Researcher: The target is a DUF2508 domain-containing protein from Bacillota: MNKRKQNKYSMLTEGEKLLLAIQEIQTRLICARQGFEAATDEALVDSYIFEITALQKKYDFFLKTAKEMGLTMPFRKIG

The starting binder is an antibody Fv: VH: QVQLQESGPGLVKPSETLSLTCTVSGFSVSKYNLHWVRQAPGKGLEWLGVIYLSGITIYNTPFTSRLTISVDTSKNQFSLKLSSVTAADTAVYYCARGSGAILYHWGQGTLVTVSS VL: EIVLTQSPDFQSVTPKEKVTITCRASQSVMSFLHWYQQKPDQSPKLLIKHVSQLLSGIPSRFSGSGSGTDFTLTINSLEAEDAATYYCQQSWFLLTTFGQGTKLEIK

Predicted complex (target, then binder):
């Protein structure tokens, strides 16, 4: 991470950092799902299944944490 | 030309195991994700589970203890076994080929009745 | 479990009219929402994938829209052959689910 991006990140509240992390997980899930749809190699399919499973569990945990903090999820409109 | 066709007994007694086979042509069972879906008479579609081309299986929550999906690559077939059936398991059973979970190709469906 | 709730359950419509069917997800499924058509005594058929992408051979009178939790299937000028039950499906979660279905009849 370059110096300017790190400085901006360090000024965010813990709640704002959590909401950014949730958005990143959503983006990674989209990419993994798309790759999974196209995959025809056995090892690649396994890799996507494990990646999706891990990301979904982390997403569920972070969503639970955000609800406990009283945060809402307005960060991204789904198109 | 992609085709899937279900086969198996149309009548199963309560408490026994429902067993179906899906025979495919136009593709290899080793290259696609393979799903089972059922539809009780007059009801909607219910997804049962999938076997991925890697052999990993995922089953819908109500069926985790009763459902087995397996592949026979030498016969280009995959199968479903549902143990301890009741009348609630009476349905048309479909096999389907997926890209991920998107079901592009479906079998014709086969009615299985669970009755004494 | 992700619940998909369709509206209406049943609709009787006149040919050439516009038909709208909705699907609401209990949680966001992003754009991983697909539509199937099932004609009487037939297997389901994939119509639309990823909200709005029509499959090859599907008439252009079918369209889809929405994102997140709210999705719509539209038939712009209904044909008699469109009498069927329509299902939405989400593939965002590994445990994929279907909506309960919407039955269309031609009056």
């Amino acid at each position: 991470m370059n110096k300017r991006k790190q400085n901006k990140y360090s000024m965010l509240t813990e709640g704002e950092k959590l909401l950014l992390a949730i958005q990143e997980i959503q983006t990674r899930l989209i990419c993994a799902r798309q790759g999974f749809e196209a995959a025809t190699d056995e090892a690649l399919v396994d890799s996507y299944i494990f990646e999706i499973t891990a990301l979904q569990k982390k997403y569920d945990f972070f969503l639970k944490t955000a609800k406990e903090m009283g945060l809402t999820m307005p960060f991204r409109k789904i198109g | 030309q992609v085709q899937l066709q279900e086969s198996g007994p149309g009548l199963v007694k309560p408490s026994e195991t429902l067993s179906l086979t899906c025979t495919v042509s136009g593709f290899s069972v080793s290259k696609y994700n393979l799903h089972w879906v059922r539809q009780a008479p007059g009801k909607g579609l219910e997804w049962l589970g999938v076997i991925y081309l890697s052999g990993i299986t995922i089953y819908n929550t109500p069926f985790t203890s009763r459902l087995t999906i397996s592949v026979d690559t030498s016969k280009n077939q995959f199968s479903l076994k549902l143990s301890s059936v009741t009348a609630a398991d009476t349905a048309v059973y479909y096999c389907a080929r997926g890209s991920g979970a998107i079901l592009y190709h479906w079998g014709q469906g086969t009615l299985v009745t669970v009755s004494s | 479990e992700i619940v998909l709730t369709q509206s209406p359950d049943f609709q009787s419509v006149t040919p050439k009219e516009k038909v709208t069917i909705t699907c609401r997800a209990s949680q966001s499924v992003m754009s991983f929402l697909h539509w199937y058509q099932q004609k009487p005594d037939q297997s389901p058929k994939l119509l639309i994938k990823h909200v709005s992408q029509l499959l090859s051979g599907i008439p252009s009178r079918f369209s889809g829209s929405g994102s997140g939790t709210d999705f719509t299937l539209t038939i712009n000028s209904l044909e008699a052959e469109d009498a069927a039950t329509y299902y939405c499906q989400q593939s965002w979660f590994l445990l994929t689910t279907f909506g309960q279905g919407t039955k269309l009849e031609i009056k």

Which part of the target are we looking at?

Modeller: A mostly helical surface running from Q26 to Y59, with a loop at A39 to D41 and another loop residue, F75, nearby. It mixes hydrophobic side chains such as I30, F36 and I49 with charged ones such as R33, E37 and D46. Target residues have no prefix, while H: and L: mark the binder's heavy and light chains, each numbered sequentially. Every structure and every effect on binding here comes from a model's prediction and assessment of the interface, with nothing measured.

Researcher: What does H:Y52F+L:S31V do to the starting design?

Modeller: The modelled interface is essentially unchanged. Both mutations remove a hydroxyl, in CDR-H2 and CDR-L1 respectively. Neither the start nor this variant is placed reliably on the target, so there are no contacts to compare, and the start remains the best design so far.

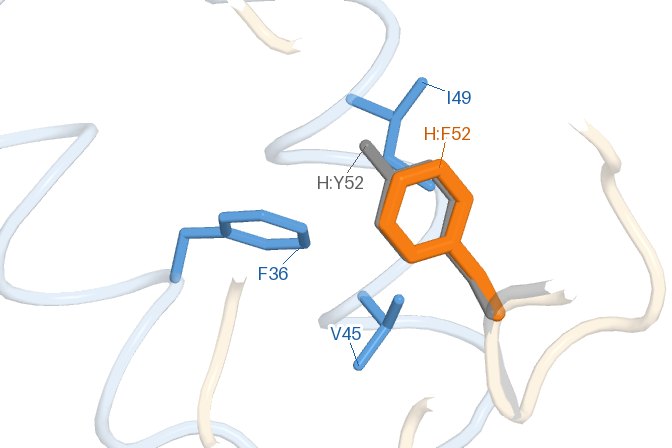
H:Y52F is shown with target F36, V45 and I49, with the old side chain in gray, the new one in orange and target residues in blue. In every panel, a dashed line is a polar contact in that particular model; the text follows the consensus of the predictions, so the two can differ.

Researcher: And L:M30G+L:S31F, both in CDR-L1?

Modeller: Again there is no real change. The variant removes a flexible hydrophobic side chain and adds a ring next door, but its position on the target stays uncertain. Neither mutation is kept.

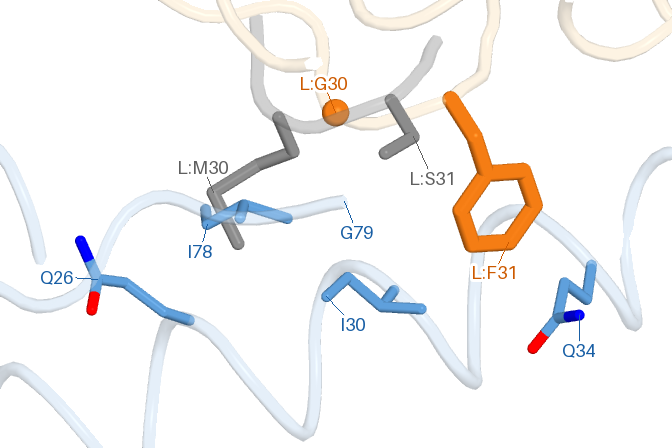
L:M30G+L:S31F is shown with target Q26, I30, Q34, I78 and G79.

Researcher: How does L:F32M+L:S91Y fare?

Modeller: About as well as the start, which stays in place. This variant does have definable contacts: L:M32 lies against I30 and R33, while L:Y91 in CDR-L3 rests on R33 and hydrogen-bonds to it, including through the backbone. Those contacts don't explain the lack of a gain.

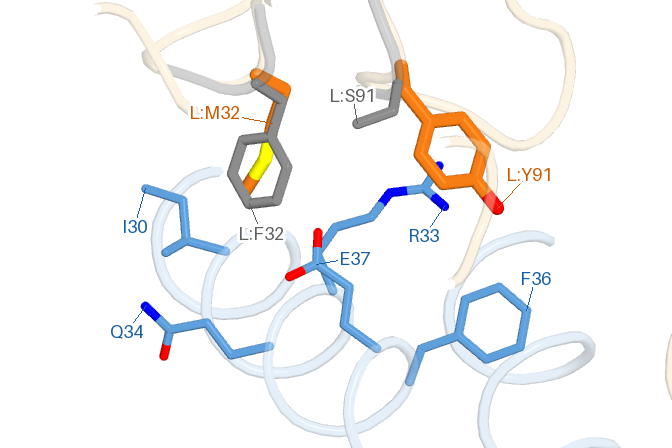
L:F32M+L:S91Y appears with target I30, R33, Q34, F36 and E37.

Researcher: What about H:Y52W+L:W92D?

Modeller: The modelled interface deteriorates, and the pair is dropped. It enlarges a ring in CDR-H2 and trades one in CDR-L3 for a small acid. Either could be costly, but without a dependable placement the cause is unclear.

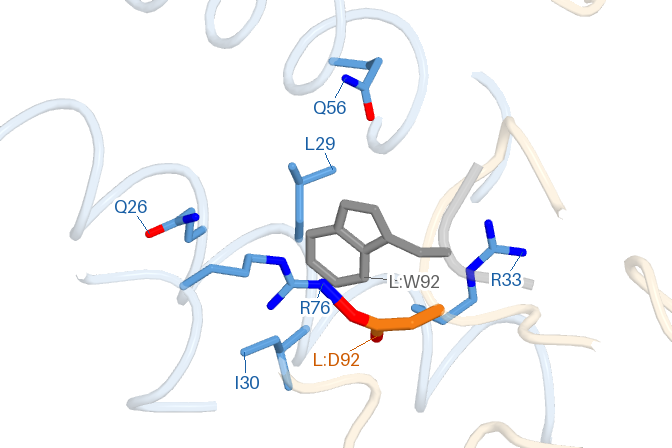
L:W92D is drawn with target Q26, L29, I30, R33, Q56 and R76.

Researcher: What comes of H:K31Y+L:F32W?

Modeller: It is roughly level with the start and is not retained. A tyrosine replacing a positive charge in CDR-H1, together with a larger ring in CDR-L1, leaves the binder's position unresolved.

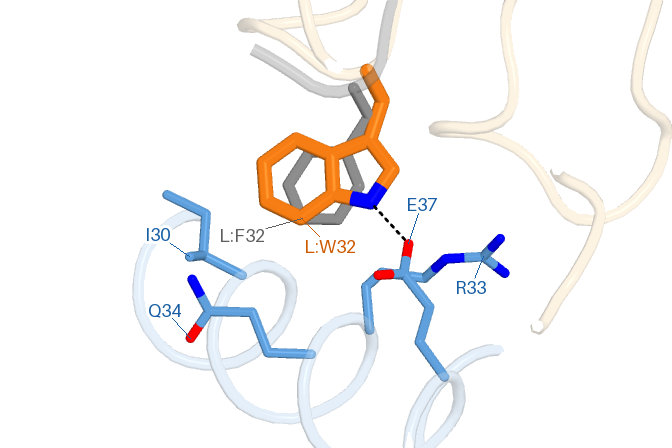
L:F32W is shown with target I30, R33, Q34 and E37.

Researcher: And L:S31V+L:H50Y?

Modeller: The modelled interface holds steady, so the start is still the reference. Pairing the CDR-L1 valine with a tyrosine in CDR-L2 yields no trustworthy contacts to interpret.

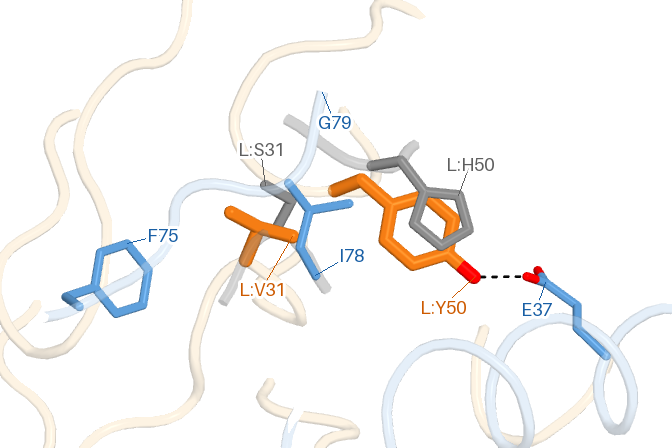
L:S31V+L:H50Y appears with target E37, F75, I78 and G79.

Researcher: What happens with H:I56R+L:F93T?

Modeller: The modelled interface improves greatly, making this the best design so far. Where the start has no settled placement, H:R56 in CDR-H2 now forms a salt bridge with D46 and lies against I49 and F50. Arginine plausibly suits this helix because its long stem can cover hydrophobic side chains while its charged tip reaches the acid. L:T93 in CDR-L3 only grazes R33, though removing the bulky phenylalanine could matter too. Their effects can't be separated, and both carry forward.

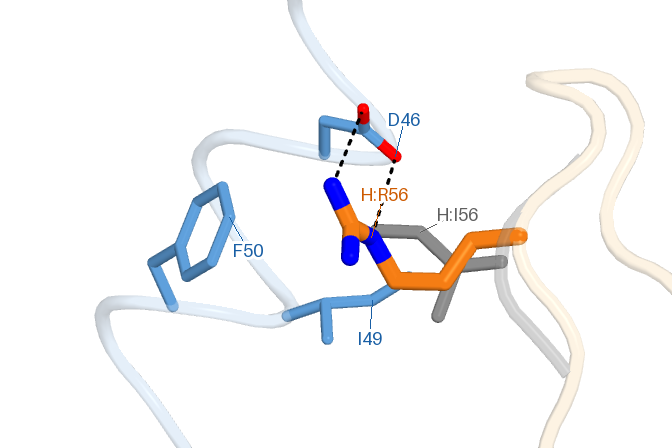
H:I56R is shown with target D46, I49 and F50.

Researcher: On that background, what does H:Y52A+H:A101Q do?

Modeller: It improves the modelled interface, and both mutations are kept. H:Y52 sits against F36, V45 and I49, whereas alanine only brushes V45 and I49. In CDR-H3, H:A101 has no consistent contact, but glutamine reaches F36. H:I58 also gains contact with I49. Removing the ring may let neighbouring side chains settle onto this hydrophobic patch, although neither mutation is seen alone.

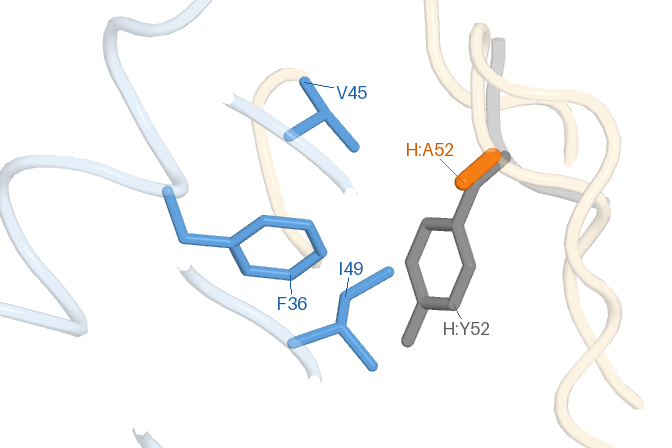
H:Y52A is drawn with target F36, V45 and I49.

Researcher: How about H:L53K+L:W92Y?

Modeller: A sharp deterioration follows, so neither is kept. H:L53 in CDR-H2 covers T40, D41, E42 and V45. Lysine retains only T40 of those, while hydrogen-bonding to the E37 backbone, so nearby acids don't guarantee a salt bridge. L:W92 rests on L29 and I30 and makes a backbone hydrogen bond to R33. Tyrosine keeps that bond but shifts to Q56 and Y59, with hydrogen bonds to Q56 and D60. Elsewhere, L:L94 gains I49 and H:I102 loses E37. The new polar contacts apparently fail to repay the lost packing.

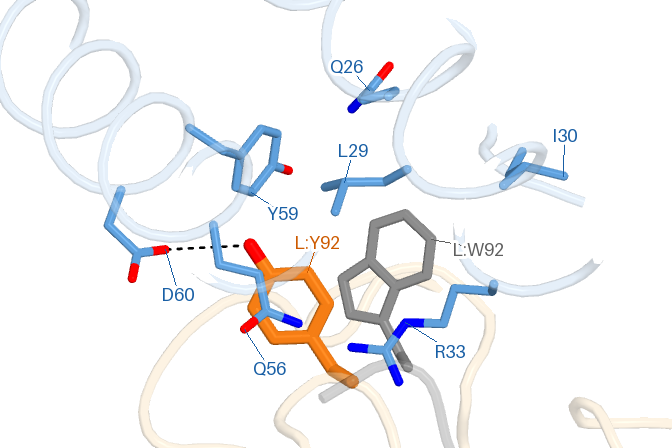
L:W92Y appears with target L29, I30, R33, Q56, Y59 and D60.

Researcher: What is the result of H:I58N+L:S91R+L:W92E?

Modeller: The modelled interface deteriorates severely, and the variant is set aside. H:N58 loses the isoleucine's contact with I49. L:S91 lightly touches R33 and E37; arginine there makes a backbone hydrogen bond to R33 but also brings like charges together. L:E92 gives up L29 and I30 and merely skims R33 and Q56, although L:M30 picks up L29. Repulsion and reduced hydrophobic cover are both plausible causes.

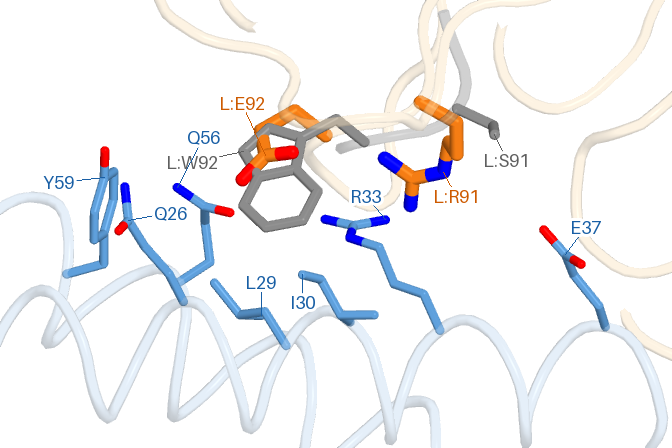
L:S91R+L:W92E is shown with target L29, I30, R33, E37 and Q56.

Researcher: And H:L53F+H:S99H+L:L94Y?

Modeller: This also deteriorates greatly and is discarded. H:F53 keeps the leucine's contacts and adds A39, while H:H99, like the serine, hardly reaches E37. In CDR-L3, L:L94 meets F36 and I52, but tyrosine meets I49 instead, and L:W92 gains Y59. The larger rings may fit less well despite the added contacts, but no single mutation can be blamed.

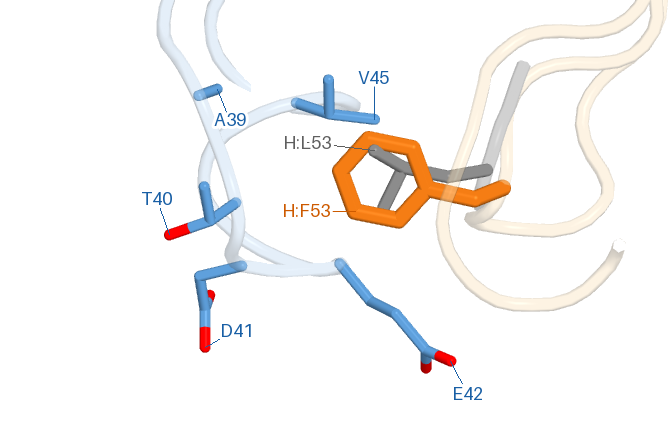
H:L53F is drawn with target A39, T40, D41, E42 and V45.

Researcher: What does H:G100K+L:W92F give?

Modeller: A large deterioration, leaving the best design so far unchanged. H:G100 in CDR-H3 just brushes F36 and E37, while lysine presses against both and hydrogen-bonds to the A39 backbone. L:F92 keeps L29 and the bond to R33 but loses I30. New contacts form from H:S54 to D46, L:M30 to I30 and L:T93 to Q56, yet H:L53 loses T40 and D41, and H:I102 loses E37. That suggests the heavy-chain loops shift to accommodate the lysine.

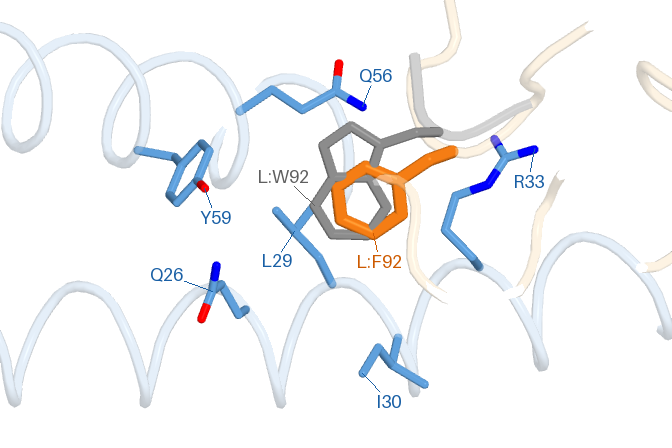
L:W92F appears with target Q26, L29, I30, R33, Q56 and Y59.

Researcher: How does H:R56L+L:W92Y compare?

Modeller: The modelled interface deteriorates steeply, and neither mutation stays. H:L56 still covers I49 and F50 but cannot form the salt bridge with D46. L:Y92 lies against R33 and keeps the backbone bond, but leaves L29 and I30, with L:M30 taking up I30. Both the lost charge pair and the smaller ring probably contribute.

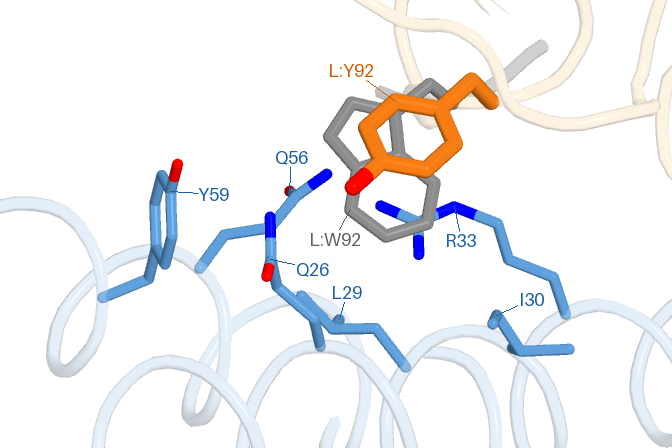
L:W92Y is shown with target Q26, L29, I30, R33, Q56 and Y59.

Researcher: What about L:S28L+L:M30F+L:S91T?

Modeller: The modelled interface improves, and all three join the best design so far. L:S28 has no lasting contact, whereas leucine lightly touches Q26, Y59 and F75. L:F30 keeps the methionine's contact with Q26 and adds I30. L:T91 makes a backbone hydrogen bond to R33, which serine only grazes. L:F32 also gains Q34, while L:L94 loses F36. Fuller coverage of the helix from Q26 to Q34 is a likely explanation, with credit going to the set as a whole.

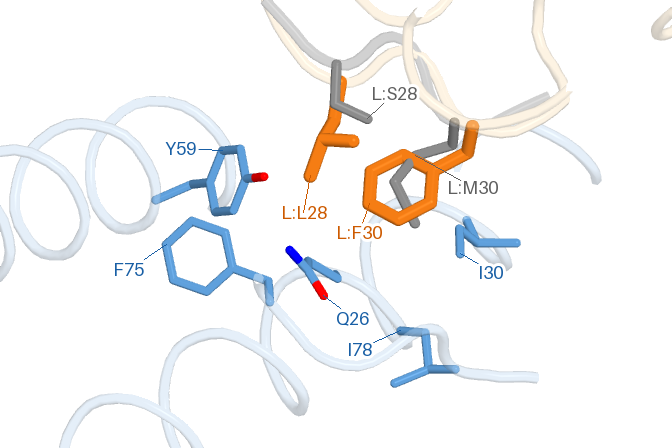
L:S28L+L:M30F is drawn with target Q26, I30, Y59, F75 and I78.

Researcher: From there, what happens with H:G100V+L:L94Q?

Modeller: There is a major deterioration, so both are rejected. H:V100 meets F36 more fully than glycine does. L:Q94 retains the leucine's contact with I52 and adds hydrogen bonds to T53 and the I49 backbone. However, H:Q101 loses F36, H:I102 loses E37 and L:F32 loses Q34. A branched side chain may distort CDR-H3, and burying an amide may cost more than its hydrogen bonds return.

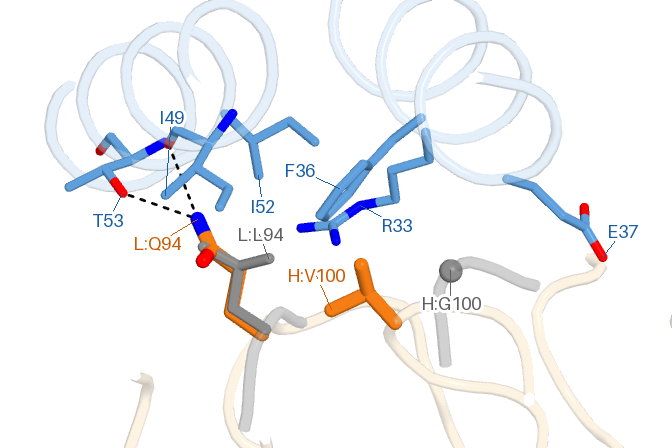
H:G100V+L:L94Q appears with target R33, F36, E37, I49, I52 and T53.

Researcher: And H:L53F+L:L28S?

Modeller: The modelled interface deteriorates, and both leucines stay. H:F53 touches the same residues as leucine, the return to L:S28 removes faint contacts with Q26, Y59 and F75, and L:L94 regains F36. These small differences don't clearly explain the result.

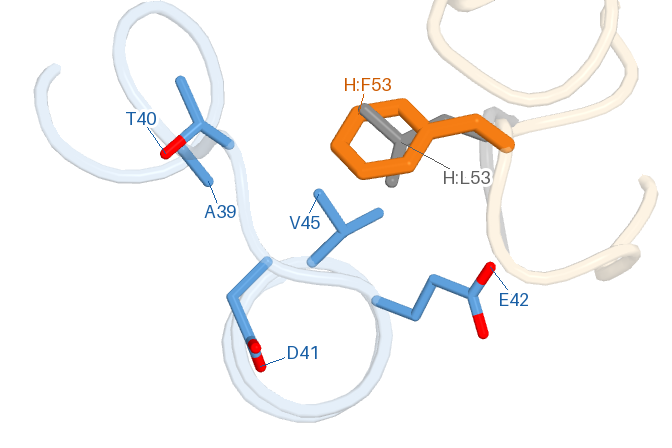
H:L53F is shown with target A39, T40, D41, E42 and V45.

Researcher: What does H:S99Y+H:G100F+H:Q101L do?

Modeller: It makes the modelled interface deteriorate heavily and is not kept. H:Y99 remains at the fringe of E37. H:F100 lies against R33, F36 and E37, but H:L101 lacks the glutamine's contact with F36, H:I102 loses E37 and L:F32 loses Q34. Every variant replacing H:G100 loses that H:I102 contact, which suggests the loop needs glycine's small size or flexibility, though other mutations are always present.

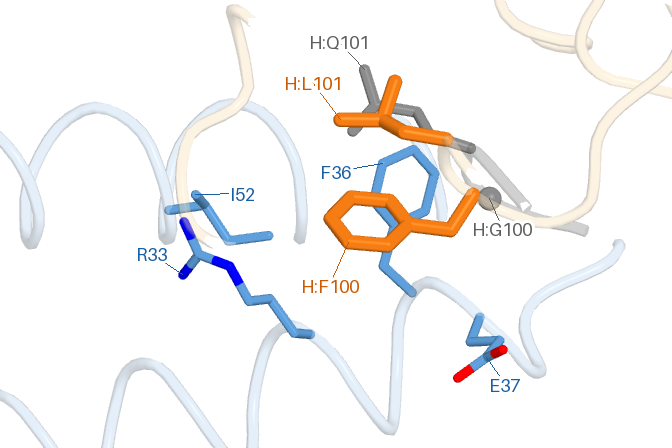
H:G100F+H:Q101L is drawn with target R33, F36, E37 and I52.

Researcher: Which design ranks highest overall?

Modeller: The one carrying H:Y52A+H:I56R+H:A101Q+L:S28L+L:M30F+L:S91T+L:F93T. Its interface is confidently predicted and greatly improved over the start. Its sequence is: VH: QVQLQESGPGLVKPSETLSLTCTVSGFSVSKYNLHWVRQAPGKGLEWLGVIALSGRTIYNTPFTSRLTISVDTSKNQFSLKLSSVTAADTAVYYCARGSGQILYHWGQGTLVTVSS VL: EIVLTQSPDFQSVTPKEKVTITCRASQLVFSFLHWYQQKPDQSPKLLIKHVSQLLSGIPSRFSGSGSGTDFTLTINSLEAEDAATYYCQQTWTLLTTFGQGTKLEIK

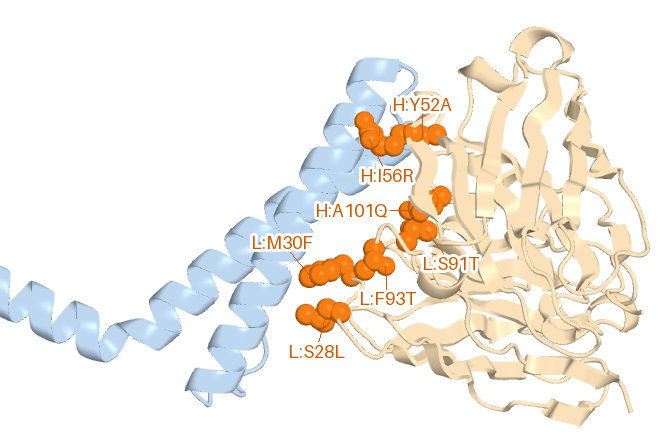
The whole complex is shown with the target in pale blue, the binder in pale orange and side chains that differ from the start as orange spheres.

Researcher: So what does this target want from a binder?

Modeller: In CDR-H2, the predictions favor a long, positive side chain, H:R56, that pairs with D46 while covering I49 and F50. Around it, H:S54 hydrogen-bonds to D46, aliphatic H:I58 meets I49, and H:L53 covers T40 to E42 and V45. Small H:A52 is favored together with H:Q101 against F36, while H:I102 and the hydrogen-bonding L:H50 engage E37.

On the light chain, they favor the aromatic rings of L:F30, L:F32 and L:W92 around I30, backbone hydrogen bonds from L:T91 to R33 and L:W92 to Q56, and aliphatic L:L94 against I52.

They disfavor variants that add a side chain at H:G100, replace L:W92, remove the charge of H:R56, put a positive charge beside R33, or exchange H:L53 or L:L94 for aromatic or polar residues. Each warning rests on combined mutations, so the recurring patterns at H:G100 and L:W92 carry the most weight. New contacts that displace existing packing often come with weaker predicted binding.